Side-chain replacements in a minibinder against a cyanobacterial GST C-terminal domain-containing protein

Target sequence: MEVKGGLFEILSKIKARPGLYIGRPSLSDLFIFLAGYKTARRELGIEPTVEEMRFYQEFHQFVEKKYNLHTSNAWAKIILLYCPDEKQGFERFFQLLEEFQQLGSQEIPADGIEDKEVIMSCVS

Starting binder sequence: MSLEDMKKLFDKVFDESKSADEALKTLAKLSLNIPPFSPAFYFRMIGKAINAFEDGMSLKEAKKVVSGELDIAIEVEKANN

Co-folded model of the target and the binder:
């Protein structure tokens, strides 16, 4: 049986019922889940979807820009630095994920975007 | 899959594998048969194993970490029922 629905379907379920799926609303535990999920699919030879690949490749930069930071720390650690506990980090992650997904697949709002016309042509 | 079943599965994979890489490949293959209730928890346990191996732990040490986490989860589940 193949894993269907992909990363974002699982994340949606975790968001709705974190106790059921990861035991508690914890960003650190969620980040550990992502490491396991990514590794298991890689070992099975399952290619990430376009949306999954964008998340893996771009979400760190998105979080860095959101917090005005440049660091080697994982995005989960960045988020937790500005949250009082793991539960608020968990909630904040999903807020940031929603914002990231609403920006589309190719553009991160930032100064220095050179060819807005080119970027818009890639959206459709 | 119950948490007890998951613990038995992880314990067996750690006991029978010859390397961290073999253990992770086996756990990935078994993920194809995970019941619908806790696929995220299963993947989180794989993540715990990855972190243990990255910290330099042996298969035996990683087993203690993952099995210990599952023991705690089993205890919590029993206390909440």
């Amino acid at each position: 049986m193949e894993v269907k629905g992909g990363l974002f379907e699982i994340l949606s379920k975790i968001k709705a019922r974190p106790g059921l799926y990861i035991g508690r609303p914890s960003l650190s535990d969620l980040f550990i889940f992502l490491a396991g999920y990514k590794t298991a699919r890689r070992e099975l030879g399952i290619e990430p979807t376009v949306e999954e690949m964008r998340f893996y490749q771009e979400f760190h930069q998105f979080v860095e820009k959101k917090y005005n930071l440049h660091t080697s720390n994982a995005w989960a650690k960045i988020i937790l630095l500005y949250c009082p506990d793991e539960k608020q980090g968990f909630e904040r992650f999903f807020q940031l994920l929603e914002e990231f997904q609403q920006l589309g697949s190719q553009e991160i709002p930032a100064d220095g975007i050179e060819d807005k016309e080119v970027i818009m042509s890639c959206v459709s | 899959m119950s948490l007890e079943d998951m613990k038995k599965l992880f314990d067996k994979v750690f006991d029978e594998s010859k390397s961290a890489d073999e253990a992770l490949k086996t756990l990935a293959k078994l993920s194809l048969n995970i019941p619908p209730f806790s696929p995220a928890f299963y993947f989180r346990m794989i993540g715990k194993a990855i972190n243990a191996f990255e910290d330099g732990m042996s298969l035996k040490e990683a087993k203690k970490v993952v099995s210990g986490e599952l023991d705690i989860a089993i205890e919590v589940e029993k206390a909440n029922n």

The target is a GST C-terminal domain-containing protein from Cyanobacteriota, and the sequence shown may be one domain of it. The site is mostly helical. It includes the nonpolar and aromatic residues Ile10, Ile14, Tyr21 and Ile22, and a helical stretch presenting Asp29, Ile32, Phe33, Ala35, Gly36, Tyr37, Thr39, Ala40, Glu43 and Leu44. Loops contribute Glu2, Val3 and Gly23.

The binder is an 81-residue minibinder. Each candidate is made from the running best, initially the starting design, and compared with it. All structures and binding effects described here are computed, and none is measured.

1. The candidate changes binder isoleucine 46 to serine, in helix 3. The starting design has no reliably modelled position on the target, so the isoleucine has no assignable partners. Predicted affinity decreases, and the starting design remains the running best. The serine variant cannot be placed reliably either, and contacts offer no explanation, although serine is generally less suited than isoleucine to nonpolar packing.

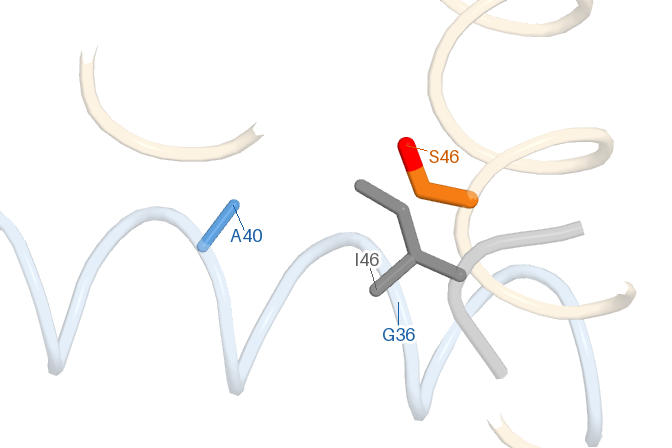
Binder isoleucine 46 to serine near target Gly36 and Ala40, with the old side chain in gray, the new one in orange and target residues in blue. Here and below, any dashes link polar atoms that lie close in one sampled model; the description keeps to bonds found in a majority of the models.

2. In helix 2 of the binder, the replacement is alanine 28 to glycine, again with no dependable picture of the original contacts. The change is computed to be unfavorable and is set aside. The binding geometry stays uncertain. Glycine removes a methyl group and makes the backbone more flexible, which may weaken the helix.

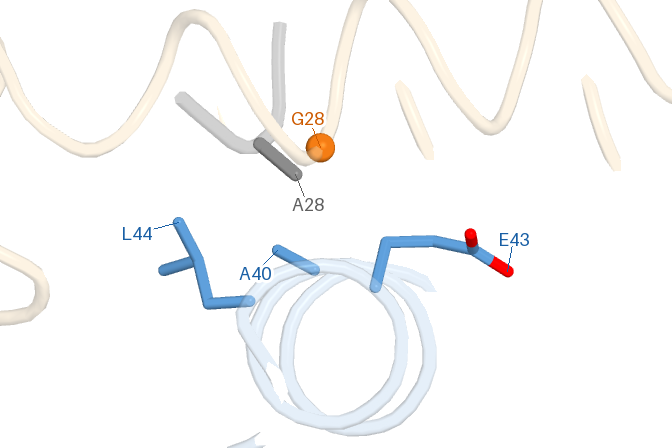
Binder alanine 28 to glycine, with target Ala40, Glu43 and Leu44.

3. This candidate changes binder arginine 44 to lysine, in helix 3, where the arginine's partners are likewise undefined. Predicted affinity rises sharply, and the candidate becomes the running best. The complex is now modelled with confidence. Binder Lys44 forms a salt bridge with target Asp29, donates a hydrogen bond to the backbone of target Ile22, and lies against target Ile22, Asp29 and Phe33. Since both residues are positive, the difference probably lies in shape: lysine's compact ammonium group may fit where arginine's broad guanidinium cannot.

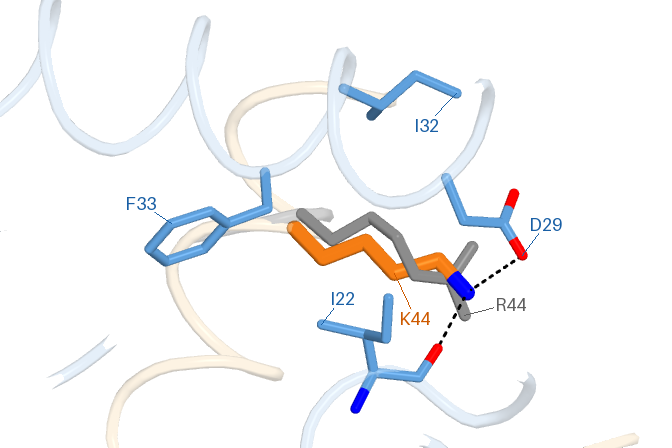
Binder arginine 44 to lysine, with target Ile22, Asp29, Ile32 and Phe33.

4. Two binder replacements come together in helix 3, phenylalanine 37 to tryptophan and lysine 44 to tyrosine. The phenylalanine only grazes target Tyr21, while the lysine links target Asp29 and the Ile22 backbone. Predicted affinity falls steeply, and neither change is kept. Binder Trp37 brushes target Lys13 and Tyr21. Binder Tyr44 rests on target Ile22, Asp29, Ile32 and Phe33 and hydrogen-bonds to Asp29, but the salt bridge and backbone hydrogen bond are gone, and binder Phe41 loses its packing against target Ile22. Losing the lysine is the likelier cause, though the pair does not isolate it.

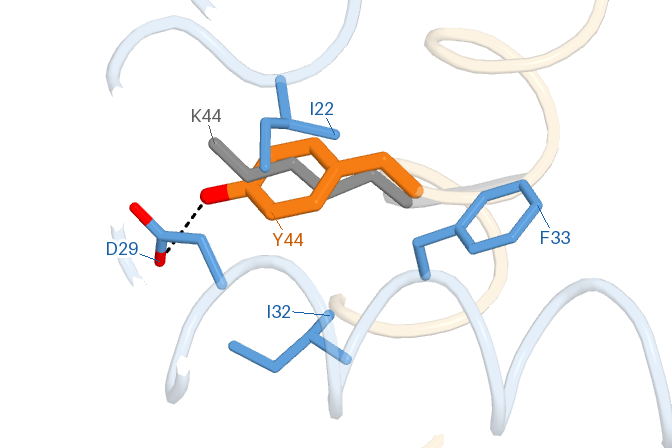
Binder lysine 44 to tyrosine, with target Ile22, Asp29, Ile32 and Phe33.

5. The candidate combines binder alanine 28 to leucine with isoleucine 46 to leucine. The alanine sits against target Ala40 and Glu43, and the isoleucine covers target Gly36. The pair is computed to be strongly unfavorable and is dropped. The binder no longer has a well-defined placement. Leucine may be too large for position 28, or its different branching may fit poorly at position 46; the two effects cannot be separated.

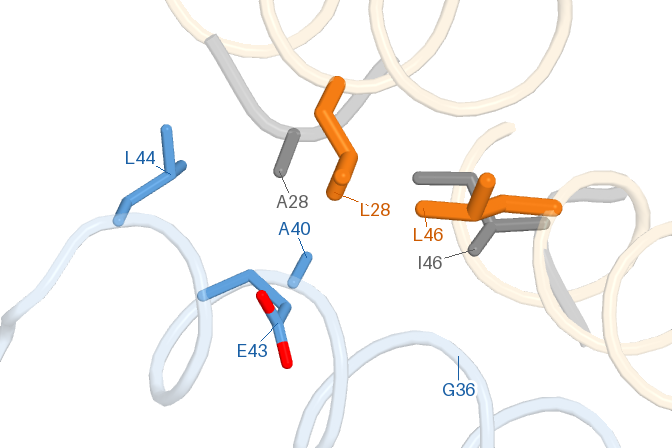
Binder alanine 28 to leucine and isoleucine 46 to leucine, with target Gly36, Ala40, Glu43 and Leu44.

6. Here the binder replacements are phenylalanine 37 to glutamate and isoleucine 50 to valine, both in helix 3. The phenylalanine has marginal contact with target Tyr21, and the isoleucine leans on target Thr39. Predicted affinity increases, and both changes enter the running best. The new residues keep much the same contacts, while binder Ala28 gains one with target Leu44. Glutamate may suit a largely exposed position, or the smaller valine may let the helices settle closer, but neither can be credited alone.

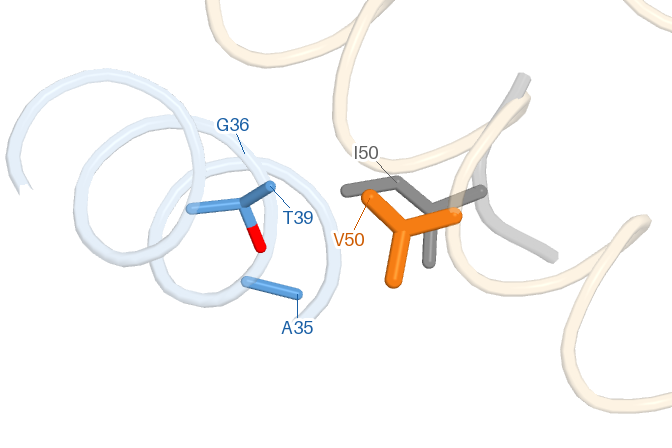
Binder isoleucine 50 to valine, with target Ala35, Gly36 and Thr39.

7. Early in binder helix 3, the candidate changes proline 39 to leucine. The proline contacts Val3, in a loop of the target. Predicted affinity rises, and the leucine is carried forward. It meets the same valine, while binder Lys25 loses its packing against target Glu43, so the contacts do not readily explain the gain. Release from proline's backbone constraint is one possibility.

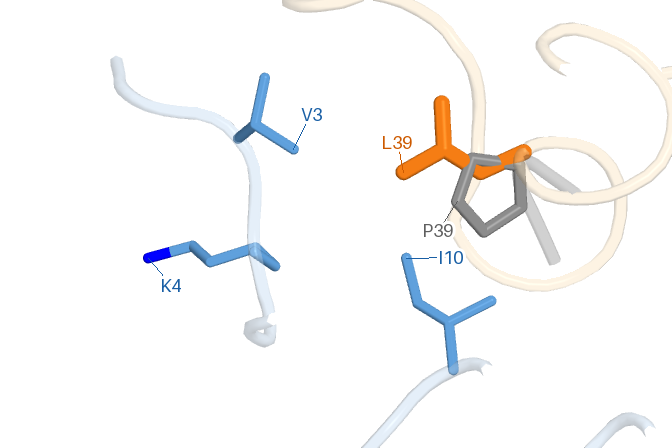
Binder proline 39 to leucine, with target Val3, Lys4 and Ile10.

8. The replacement is binder lysine 48 to phenylalanine, at a helix 3 position that lies against target Ile32. Predicted affinity is essentially unchanged, and the lysine stays. The aromatic ring meets the same isoleucine and finds no further partner. The methylene groups of lysine apparently supply as much nonpolar contact as this spot can use.

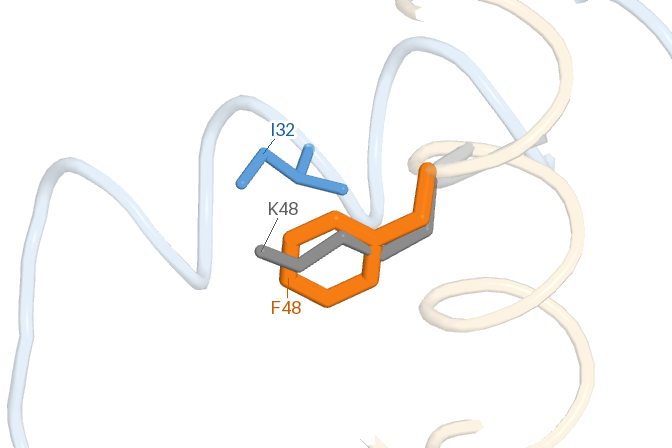
Binder lysine 48 to phenylalanine, with target Ile32.

9. This candidate changes binder leucine 39 to aspartate, putting a charge where the leucine touches target Val3. The replacement is computed to be neutral, so the running best keeps leucine. Binder Asp39 trades the valine contact for a salt bridge with target Lys13, which also gains a hydrogen bond to the backbone of binder Pro36. These polar contacts may offset the lost packing. The similar showing of two such different residues also fits the idea that the earlier gain comes from removing proline.

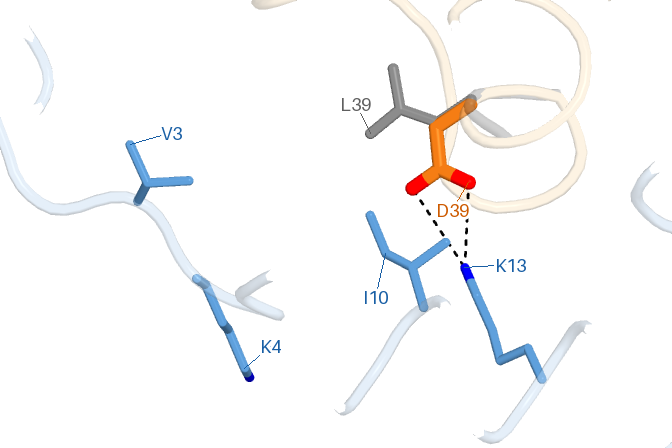
Binder leucine 39 to aspartate, with target Val3, Lys4, Ile10 and Lys13.

10. In helix 3, the candidate changes binder alanine 40 to tyrosine. The alanine's methyl group nestles among target Ile14, Tyr21 and Phe33. Predicted affinity falls, and alanine is retained. The tyrosine reaches target Met1, Tyr21, Ile22 and Phe33 and hydrogen-bonds to the Asp29 backbone, and new packing appears elsewhere on target Met1 and Thr39. However, binder Phe41 loses its backbone hydrogen bond with target Tyr21 and its contact with target Ile22, and binder Lys44 loses its bond to the Ile22 backbone. The large ring probably displaces its neighbors, at a cost the added contacts do not repay.

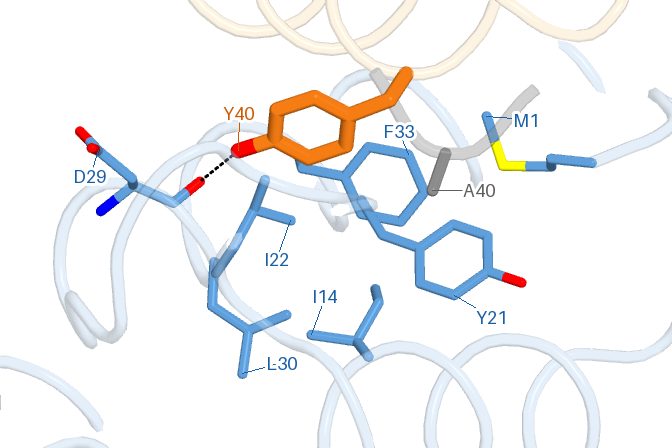
Binder alanine 40 to tyrosine, with target Met1, Ile14, Tyr21, Ile22, Asp29 and Phe33.

11. Adjacent residues of binder helix 2 change together, alanine 28 to glutamate and lysine 29 to arginine. The alanine rests on target Ala40 and Glu43, and the lysine just reaches target Leu44. Predicted affinity decreases greatly, and the running best stands. No trustworthy arrangement of the complex emerges. Glutamate would bring bulk and a like charge close to target Glu43, a plausible cause, although the arginine may contribute.

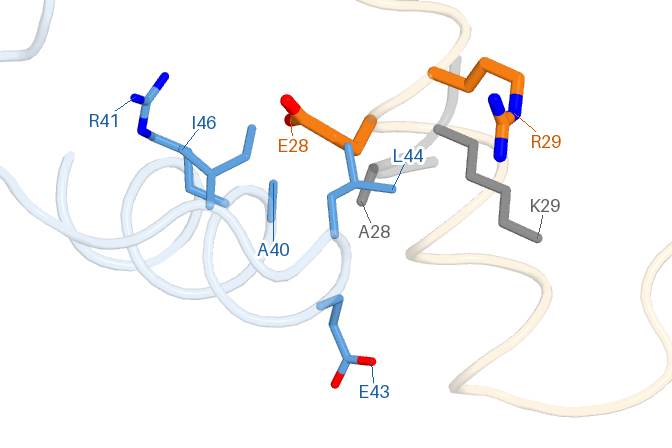
Binder alanine 28 to glutamate and lysine 29 to arginine, with target Ala40, Arg41, Glu43 and Leu44.

12. The candidate changes binder glutamate 37 to isoleucine, where the glutamate makes only glancing contact with target Tyr21. Predicted affinity holds about level, and glutamate remains. The isoleucine settles against target Leu20 and Tyr21. That this closer contact brings no clear benefit suggests a peripheral position, where extra nonpolar surface is worth little.

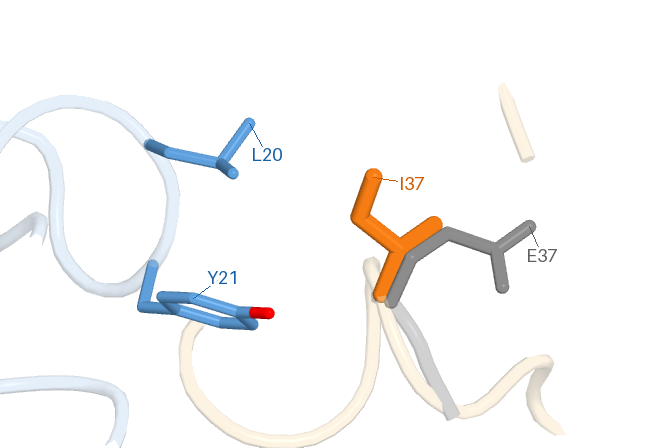
Binder glutamate 37 to isoleucine, with target Leu20 and Tyr21.

13. Changing binder lysine 25 to glutamate reverses a charge in helix 2, at a residue that lightly touches target Glu43. There is little change in predicted affinity, and the replacement is not adopted. The new carboxylate lies near that of target Glu43 without evident penalty, perhaps because water screens the charges or the side chains have room to move.

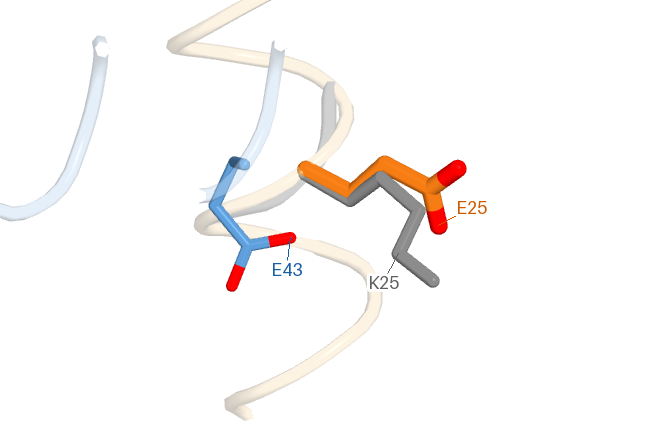
Binder lysine 25 to glutamate, with target Glu43.

14. Binder alanine 28 to glycine is now applied to the current running best, in which the alanine fits against target Ala40 and Glu43. Predicted affinity falls sharply, and alanine is kept. The glycine only skims target Ala40, Glu43 and Leu44. Binder Leu24, Lys25 and Leu39 pick up contacts, but binder Ala40 parts from target Ile14, and binder Phe41 loses both its backbone bond with target Tyr21 and its packing against target Ile22. The methyl group seems to help seat the whole binder, through direct contact, helix stability or both.

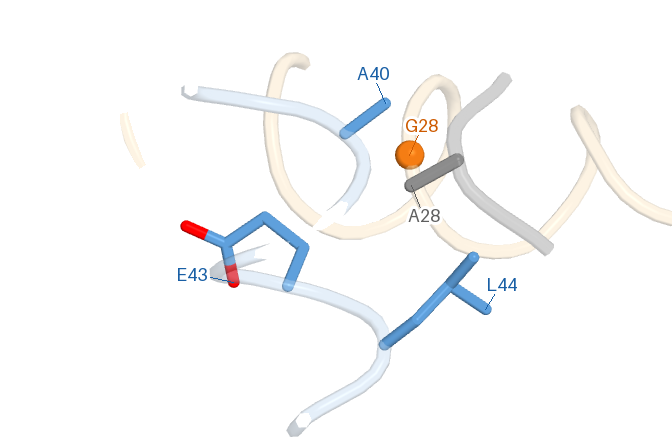
Binder alanine 28 to glycine, with target Ala40, Glu43 and Leu44.

15. Farther along binder helix 3, the replacement is asparagine 51 to valine. The asparagine is only just in contact with target Ile32. The change is computed to be about neutral and is not carried forward. Valine has no persistent partner on the target, which suggests that this position lies outside the working interface.

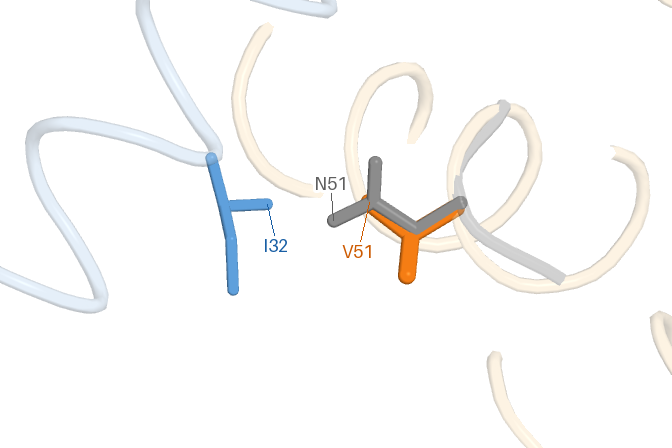
Binder asparagine 51 to valine, with target Ile32.

16. This candidate changes binder lysine 48 to arginine, preserving the charge of a side chain that lies along target Ile32. Predicted affinity scarcely moves, and lysine is retained. The arginine keeps that contact and adds a salt bridge with target Asp29, but it also approaches the positive target Arg24. Attraction and repulsion may roughly cancel.

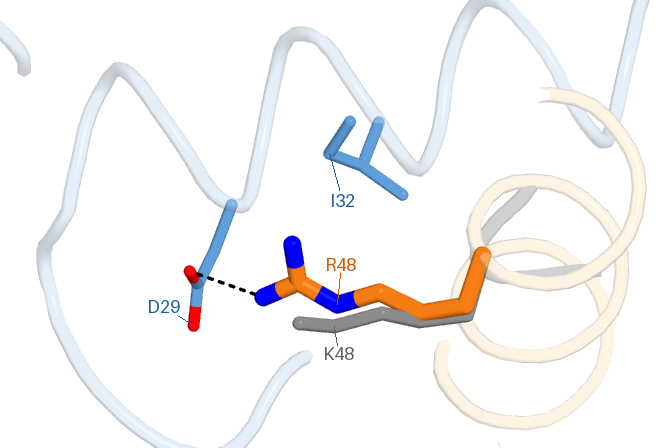
Binder lysine 48 to arginine, with target Asp29 and Ile32.

17. The replacement is binder alanine 40 to glutamine, at the position surrounded by target Ile14, Tyr21 and Phe33. It is computed to be strongly unfavorable and is discarded. The glutamine contacts target Met1, Ile14 and Phe33. Binder Phe41 loses its backbone bond with target Tyr21, and binder Lys44 loses both its hydrogen bond and its packing with target Ile22. As with tyrosine, a larger side chain appears to pry the neighboring contacts apart, and a polar amide in nonpolar surroundings may add to the cost.

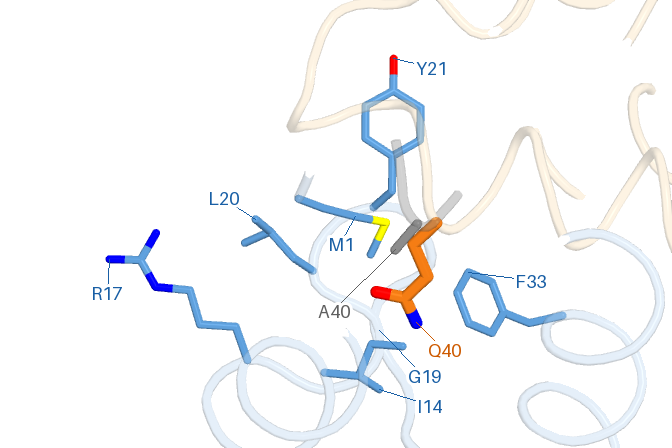
Binder alanine 40 to glutamine, with target residues including Met1, Ile14, Tyr21 and Phe33.

18. The candidate changes binder valine 50 to serine, where the valine rests on target Thr39. Predicted affinity stays about the same, and valine remains. The serine makes only faint contact with the threonine. Elsewhere, binder Phe41 gains packing against target Tyr21, and binder Glu69 comes near the like charge of target Asp29. Close packing at position 50 appears to matter little.

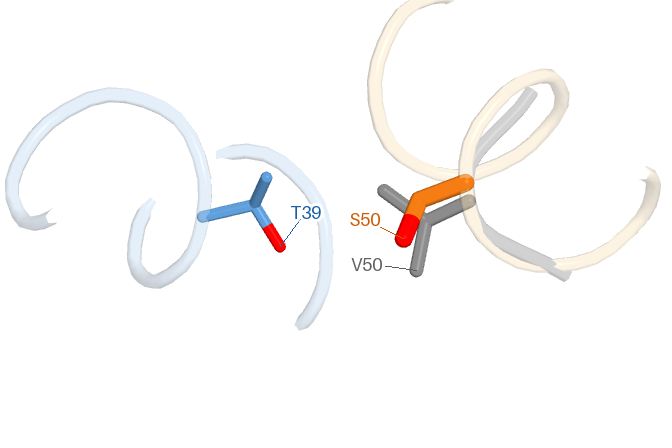
Binder valine 50 to serine, with target Thr39.

The best design overall is candidate 7, which carries phenylalanine 37 to glutamate, proline 39 to leucine, arginine 44 to lysine and isoleucine 50 to valine. Its predicted affinity is far above that of the starting design, and its interface is modelled with confidence.

Final binder sequence: MSLEDMKKLFDKVFDESKSADEALKTLAKLSLNIPPESLAFYFKMIGKAVNAFEDGMSLKEAKKVVSGELDIAIEVEKANN

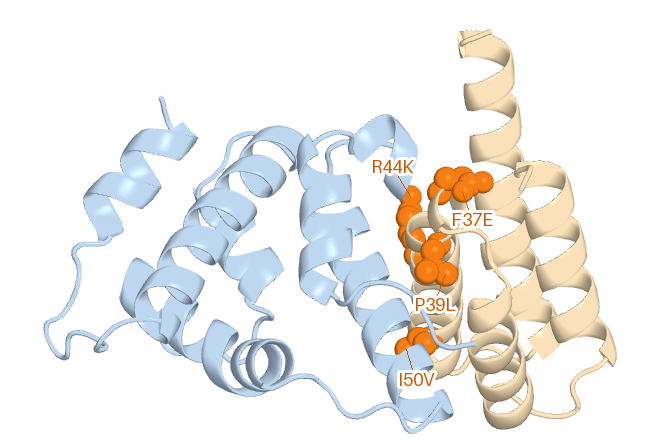
The whole final complex, with the target in pale blue, the binder in pale orange and the side chains that differ from the start as orange spheres.

Against this target, the predictions favor a binder that approaches closely enough to hydrogen-bond to the backbone of target Tyr21 and Ile22. The backbone of binder Phe41 and the side chain of binder Lys44 make these bonds, and the lysine also pairs with target Asp29; arginine is a poor substitute despite its charge. Alanine is favored at binder positions 40 and 28, facing the target's Ile14, Tyr21 and Phe33 cluster and its Ala40 and Glu43, respectively. Nonpolar residues complete the modelled core, with binder Phe43 across target Phe33, Gly36, Tyr37 and Ala40, binder Ile46 over target Gly36, and binder Leu32 against target Leu44. Binder Leu32, Phe41 and Phe43 are never varied, so their roles rest on the modelled structure alone.

The edges are more permissive. Binder position 39 does about as well in the predictions with aspartate as with leucine, and positions 25, 37, 48, 50 and 51 tolerate the single replacements tried. The computed results argue against proline at binder position 39, glycine at 28, serine at 46 and large side chains at 40. They also warn against larger residues at 28 and tyrosine at 44, though that evidence comes only from paired replacements. Overall, they favor preserving the close fit at the center over adding contacts around it.